# A nanobody against a molybdopterin sulfur carrier

A phenylalanine on one of the target's strands is the lone aromatic residue in a site otherwise built mostly from helices, with aliphatic, polar and acidic side chains. The target is a Kickxellaceae sulfur carrier for molybdopterin biosynthesis, possibly one domain of it, and the binder is a nanobody. None of these binders has been made or assayed, so every structure and binding effect is a prediction.

Target sequence: MVSVKVLYFASARDAAKNLEYETVTLSEDTGPRMTSVVDAITRRHPGLAAVLQTAAFSHNQVYCSGDDLEDIQVKDGDEIGIIPPVSGG

Starting nanobody: QVQLQESGGGLVQPGGSLRLSCSASGSFPIILRMGWYRQALGKQRELVANISFFGRIRYIDSVKGRFTISRDNAKNMVYLQMNSLKPEDTAVYFCNALPLGGPSSDPDGHYWGQGTQVTVSS

Folding the sequences together gives this model.
Amino acid sequence: MVSVKVLYFASARDAAKNLEYETVTLSEDTGPRMTSVVDAITRRHPGLAAVLQTAAFSHNQVYCSGDDLEDIQVKDGDEIGIIPPVSGG
Amino acid sequence: QVQLQESGGGLVQPGGSLRLSCSASGSFPIILRMGWYRQALGKQRELVANISFFGRIRYIDSVKGRFTISRDNAKNMVYLQMNSLKPEDTAVYFCNALPLGGPSSDPDGHYWGQGTQVTVSS
């Protein structure tokens, strides 16, 4: 089992039952990647799907794009940030 | 399970335009990539364009500047606007989809539509 800490910022927190963070456990059978994390959290919190369209992501404090998520493997203890753009106005 | 249905194919003169649509239905939270492939008579199926849930777009060189792919994530629709069509664009066009969280060993989308014919001739 691989467990990661998911941090929810701004509107992502709102869509995730106002949690600031959440521990997500993933099966090792699929060689879990960032897309595995995104799949797991959207199943727990369906409202995240809309937020994720414009969100940035971080993997251990390093920003990554949505298209890179399928190439990034996650390990036990990793920290994943869900970082939507802030409203300017 | 993802079910894909294409529409919008037809016969058009060179220089004309067509817009293909594909709808996805089924039980899934997010479709990571949707796209279009084409297969001309006697040729191998080839990628035309794809677009990710996050908005990253890829085209093959022969259609850049003439074709525009877009998607509506809320409706799970993908569209291909085809302008300045040429006889070499004649093919069956297939919708393709890869759901998020699918098997990690799959290099491409698992789900295919039945195809829609596009014919460009005088």

Residues are numbered sequentially along each chain, without an antibody numbering scheme. Each mutant is made from, and compared with, the working design, meaning the best one so far.

## The CDR2 loop

What happens when F53W puts tryptophan in CDR2?

Result: The mutant underperforms in silico by a wide margin. The binder's Phe53 rests against the target's Leu52 and Gln53, whereas the tryptophan mutant cannot be placed reliably. The larger ring system may not fit against this helix.

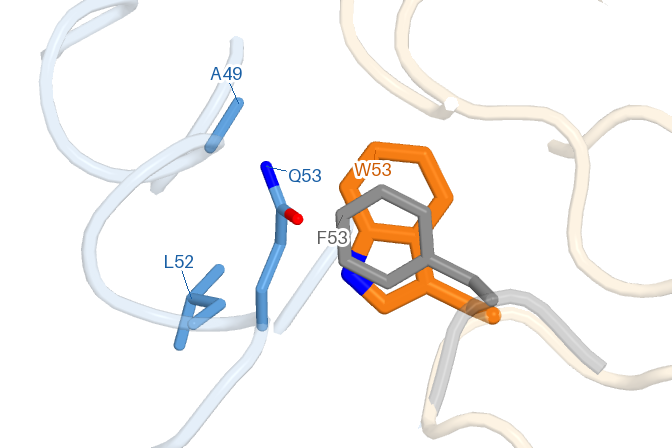
F53W laid onto the earlier pose, with the old side chain gray, the new one orange, and target Ala49, Leu52 and Gln53 blue. Only one of the repeated predictions is pictured each time, with dashes for its possible hydrogen bonds; a bond that most other predictions lack is treated as absent in the text.

How does the smaller change F53Y fare?

Result: It too is predicted to weaken binding greatly. Tyrosine only adds a hydroxyl to the ring that meets target Leu52 and Gln53, yet the binding mode becomes uncertain. Both replacements are larger and more polar than phenylalanine, suggesting a snug, nonpolar contact.

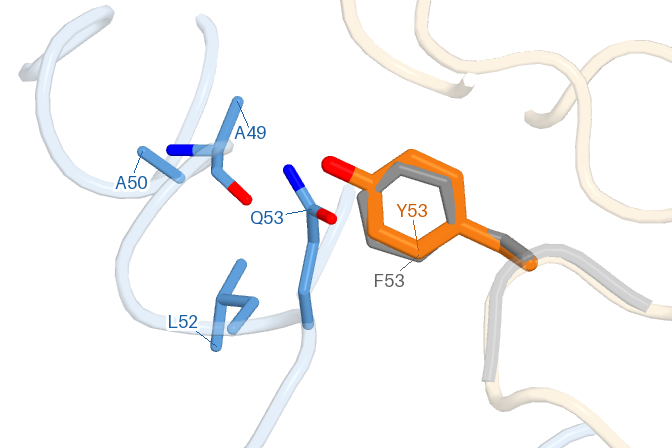
F53Y laid onto the earlier pose, with target Ala49, Ala50, Leu52 and Gln53.

What does F54I do one position along?

Result: Predicted binding is much weaker. The binder's Phe54 lies against the target's Phe57, Gly66 and Leu69, and isoleucine yields no dependable model of the complex. Hydrophobicity alone seems insufficient, perhaps because a short, branched side chain cannot cover the same surface as a flat ring.

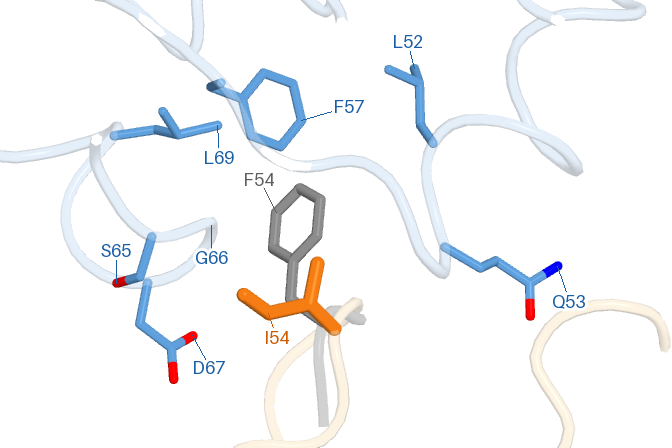
F54I laid onto the earlier pose, with target residues including Phe57, Gly66 and Leu69.

What is the effect of a positive charge from S52R?

Result: This mutant underperforms in silico. The binder's Ser52 hydrogen bonds to target Asp67. Arginine could in principle pair with that acid, but no convincing arrangement emerges. It may be too long, and the binder's Arg56 already forms salt bridges with target Asp67 and Asp68.

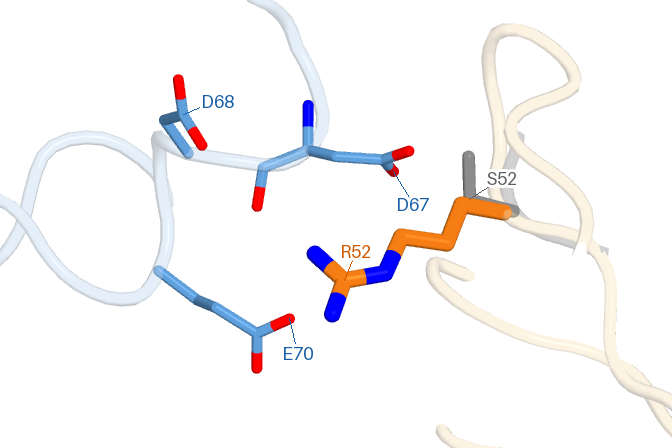
S52R laid onto the earlier pose, with target Asp67, Asp68 and Glu70.

## Contacts across the three loops

How does CDR1 respond to I30T?

Result: The mutation is predicted to weaken binding sharply. The binder's Ile30 sits against target Thr42 and Ala49, while the threonine mutant has no well-defined position on the target. Threonine keeps the branching but is shorter and polar, so it probably covers these small side chains less well.

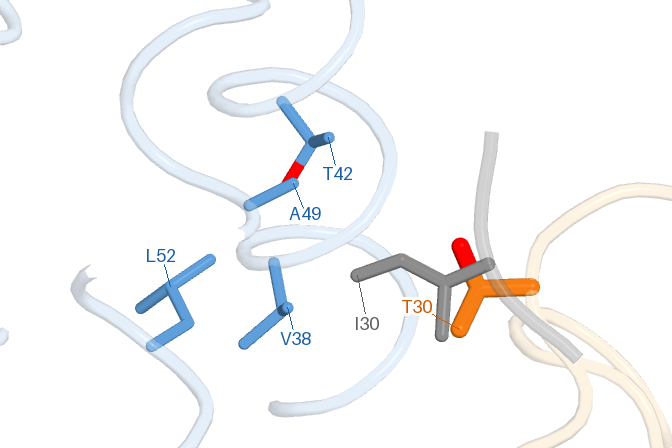
I30T with target Val38, Thr42, Ala49 and Leu52.

Back in CDR2, what does S52E bring?

Result: It underperforms heavily in silico. Glutamate replaces the serine that hydrogen bonds to target Asp67, and the modelled complex is unreliable. Repulsion from Asp67 and the target's nearby Glu70 could explain why this costs more than arginine.

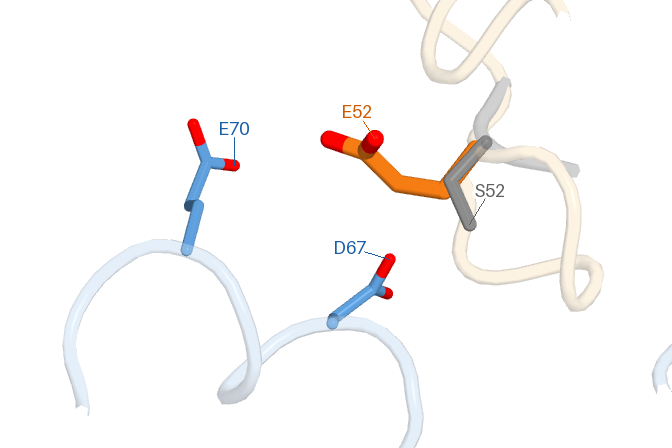
S52E laid onto the earlier pose, with target Asp67 and Glu70.

What follows from L100E in CDR3?

Result: Binding is expected to be far weaker. The binder's Leu100 leans on the target helix at Thr35, Val38 and Asp39, and the glutamate mutant finds no clear way to sit. A carboxylate probably suits neither the nonpolar valine nor the like-charged aspartate.

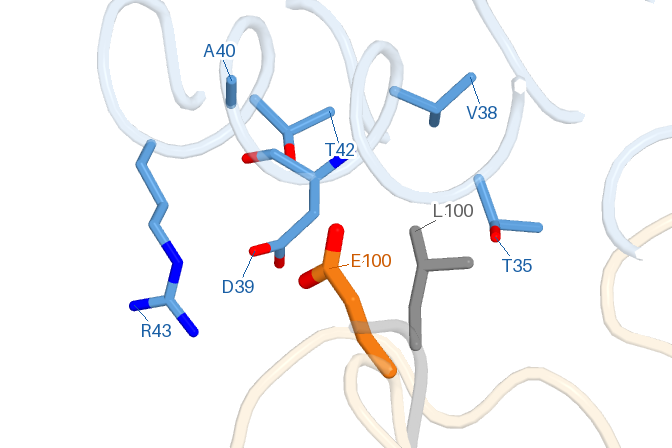
L100E laid onto the earlier pose, with target residues including Thr35, Val38 and Asp39.

What if S52G removes a side chain altogether?

Result: The mutant underperforms in silico. Glycine has no hydroxyl to offer target Asp67, and its placement is doubtful. Since long side chains of either charge also lose, this binder position appears to favor a small hydrogen bond donor.

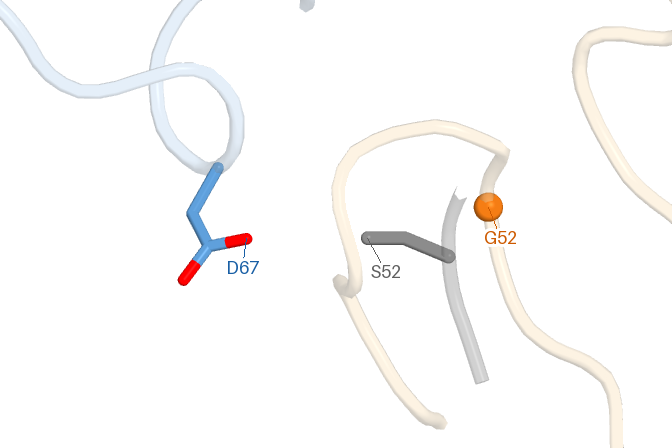
S52G with target Asp67.

How does an aromatic ring fare in I30Y?

Result: A large weakening of binding is predicted. The isoleucine's fit against target Thr42 and Ala49 gives way to an uncertain complex. With threonine smaller, tyrosine larger and both more polar, a medium-sized aliphatic side chain looks the best match.

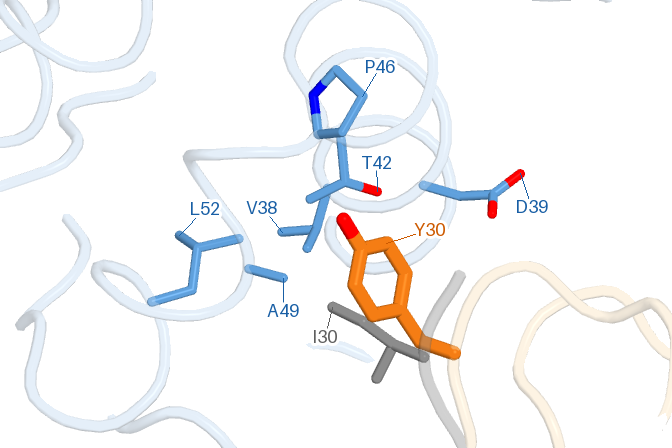
I30Y laid onto the earlier pose, with target residues including Val38, Thr42, Ala49 and Leu52.

## CDR1 and the neighboring Phe54

What comes of placing an amide in CDR2 with F54Q?

Result: The mutant falls far behind in silico. Glutamine removes the ring that meets target Phe57, Gly66 and Leu69, and no trustworthy binding mode remains. A flexible, polar side chain is probably a poor partner for this largely nonpolar patch.

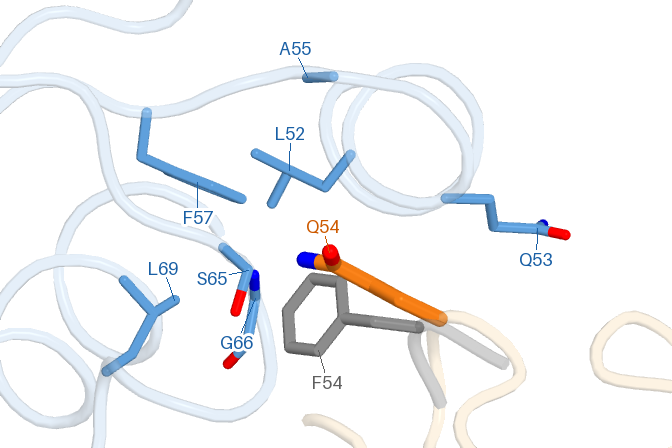
F54Q laid onto the earlier pose, with target residues including Phe57, Gly66 and Leu69.

What does L32K do in CDR1?

Result: It is predicted to weaken binding. The binder's Leu32 only grazes target Glu70, and although lysine offers the opposite charge, the mutant cannot be positioned with confidence. So light a contact does not explain the loss.

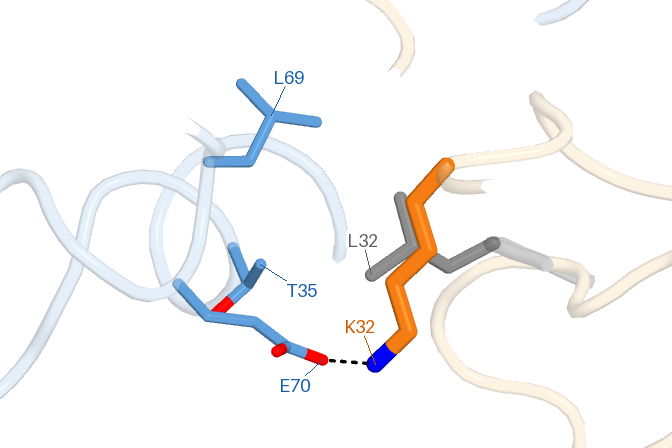
L32K with target Thr35, Leu69 and Glu70.

How does P29S affect the same loop?

Result: The mutant outperforms the working design in silico by a wide margin and takes its place. The binder's Pro29 rests on target Arg43, whereas Ser29 lies against target Thr42 and hydrogen bonds to its backbone. Elsewhere, the binder's Leu32 settles onto target Thr35 and Glu70, and its Gly101 backbone bonds to target Asp39, while its Leu100 loses touch with Thr35. Serine can donate hydrogen bonds and frees the backbone from proline's ring, which may let the loops seat better.

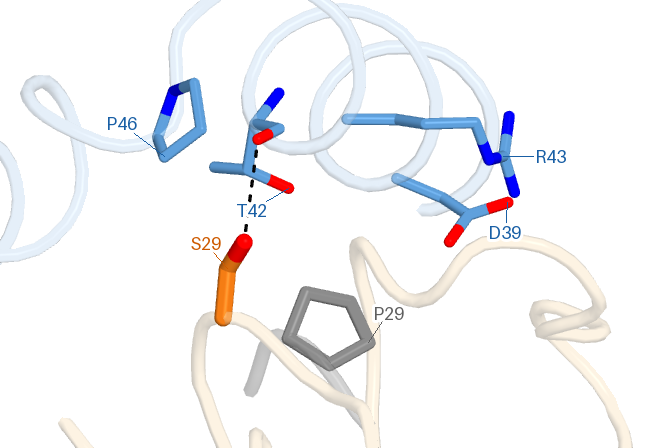
P29S with target Asp39, Thr42, Arg43 and Pro46.

## CDR3 and the aromatic contact of CDR2

With Ser29 in place, what does P107A do in CDR3?

Result: Predicted binding weakens greatly. The binder's Pro107 touches target Ser36, and the alanine mutant gives no reliable complex. Beyond that small contact, proline's rigidity may help hold CDR3 in shape.

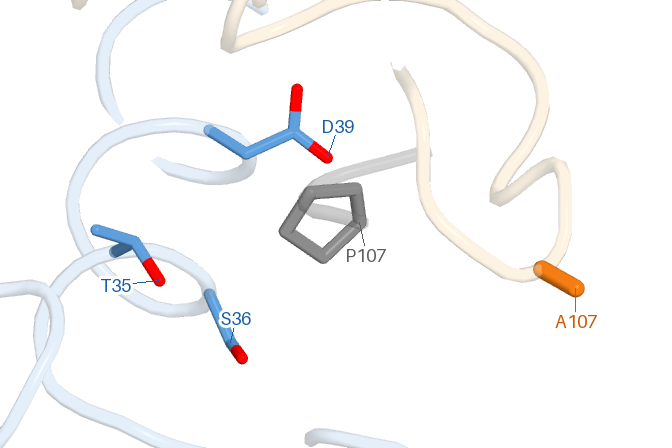
P107A laid onto the earlier pose, with target Thr35, Ser36 and Asp39.

What changes when F54Y adds a hydroxyl to the ring?

Result: The mutant underperforms substantially in silico. The binder's Tyr54 hydrogen bonds to the backbone of target Leu52 and still meets Gly66, but gives up phenylalanine's packing on target Phe57 and Leu69. The binder also loses Leu32's contact with target Thr35, Ser105's hydrogen bond to target Asp39 and Pro107's contact with target Ser36. The new bond apparently cannot pay for the disturbed fit.

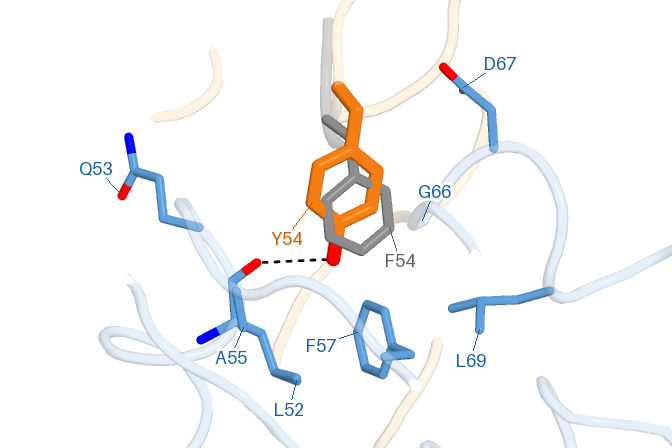
F54Y with target residues including Leu52, Phe57, Gly66 and Leu69.

What is the effect of G101R in CDR3?

Result: It is predicted to weaken binding severely. The binder's Gly101 bonds to target Asp39 through its backbone, but Arg101 makes no lasting contact and the nanobody shifts. Binder Ile30 trades target Ala49 for Val38, and binder Asn73 and Leu100 gain packing on target Gln53 and Thr35, respectively. Meanwhile, binder Ser52 loses its bond to target Asp67, and binder Phe54 leaves target Gly66. Glycine may allow a loop shape that arginine cannot adopt.

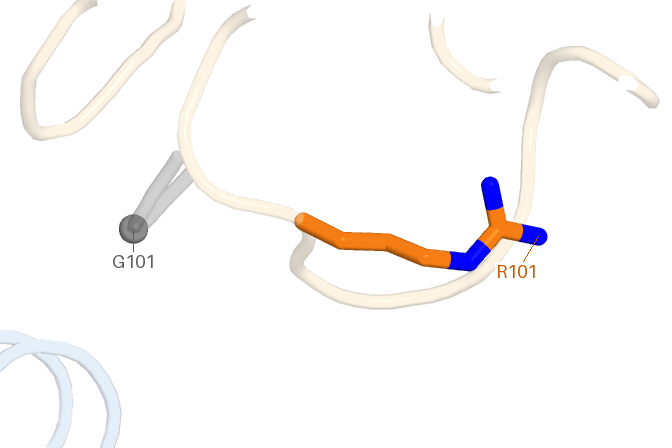
G101R with the old binder laid onto the new pose and no target residue close enough to draw.

How does a shorter amide fare in F54N?

Result: The mutant underperforms by a long way in silico. Without the ring against target Phe57, Gly66 and Leu69, the binding mode is again unresolved. Together with isoleucine, glutamine and tyrosine, this suggests that the patch favors a side chain that is both aromatic and wholly nonpolar.

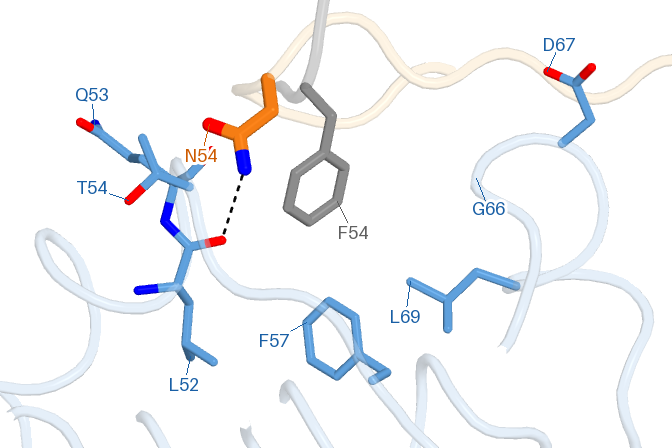
F54N laid onto the earlier pose, with target residues including Phe57, Gly66 and Leu69.

What happens when L100I swaps a CDR3 residue for its isomer?

Result: The mutation is predicted to strengthen binding greatly and joins the working design. The binder's Leu100 meets target Val38 and Asp39, and Ile100 keeps these while regaining Thr35. Binder Ser29 gains a hydrogen bond to target Asp39, binder Ile30 gains packing on target Thr42, and binder Phe53 reaches target Ala49. The binder loses Leu32's contact with target Thr35 and the backbone bonds from Gly101 and Gly102 to target Asp39 and Arg43, respectively. Unlike glutamate, isoleucine stays nonpolar, and branching closer to the backbone may fit this helix better.

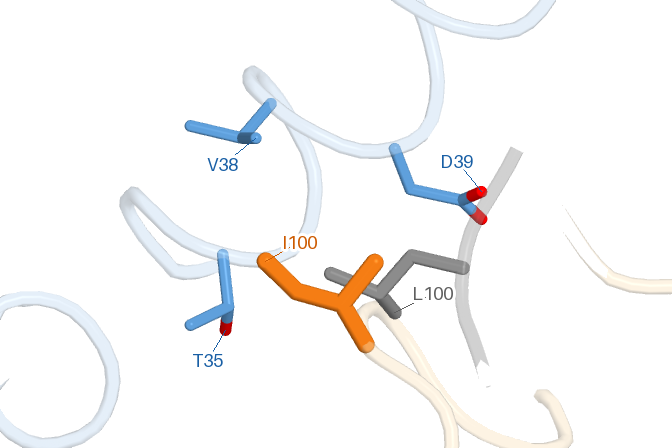
L100I with target Thr35, Val38 and Asp39.

## What this target wants

The best design carries P29S and L100I. It far outperforms the starting nanobody in silico, and its interface is predicted with confidence.

Final nanobody: QVQLQESGGGLVQPGGSLRLSCSASGSFSIILRMGWYRQALGKQRELVANISFFGRIRYIDSVKGRFTISRDNAKNMVYLQMNSLKPEDTAVYFCNALPIGGPSSDPDGHYWGQGTQVTVSS

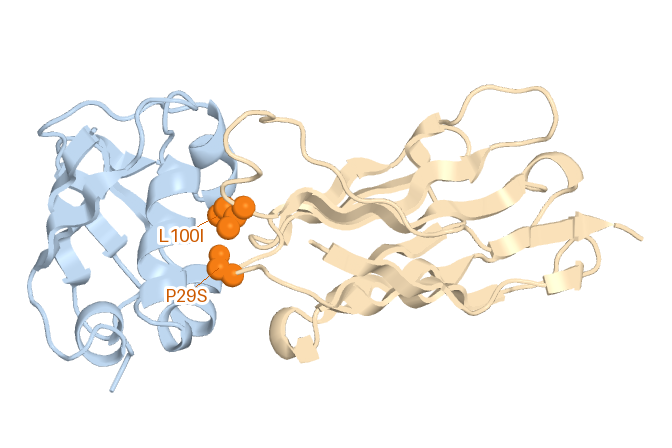
The whole final complex, with the target pale blue, the binder pale orange and the side chains changed by P29S and L100I as orange spheres.

The predictions favor closely fitted nonpolar side chains at the heart of the interface. These are the binder's Phe54 against target Phe57, Gly66, Asp67 and Leu69, and its Phe53 against target Ala49, Leu52 and Gln53. Isoleucine is favored both at binder position 30, facing target Thr42 and Ala49, and at position 100, facing target Thr35, Val38 and Asp39.

Small hydroxyl side chains appear to suit the target's aspartates, with binder Ser29 bonding to Asp39 and binder Ser52 to Asp67. The binder's Arg33 pairs with target Glu70, its Arg56 with target Asp67 and Asp68, and its framework Asn73 hydrogen bonds to target Gln53, although no mutant tests these positions. The models also favor keeping the binder's Leu32, which rests on target Glu70, and its Gly101 and Pro107, which may shape CDR3.

The predictions argue against enlarging the binder's phenylalanines, putting polar groups on its nonpolar contacts, or bringing acids close to the target's aspartates. Despite the acidic surface, they also disfavor the positive charges tried at binder positions 32, 52 and 101.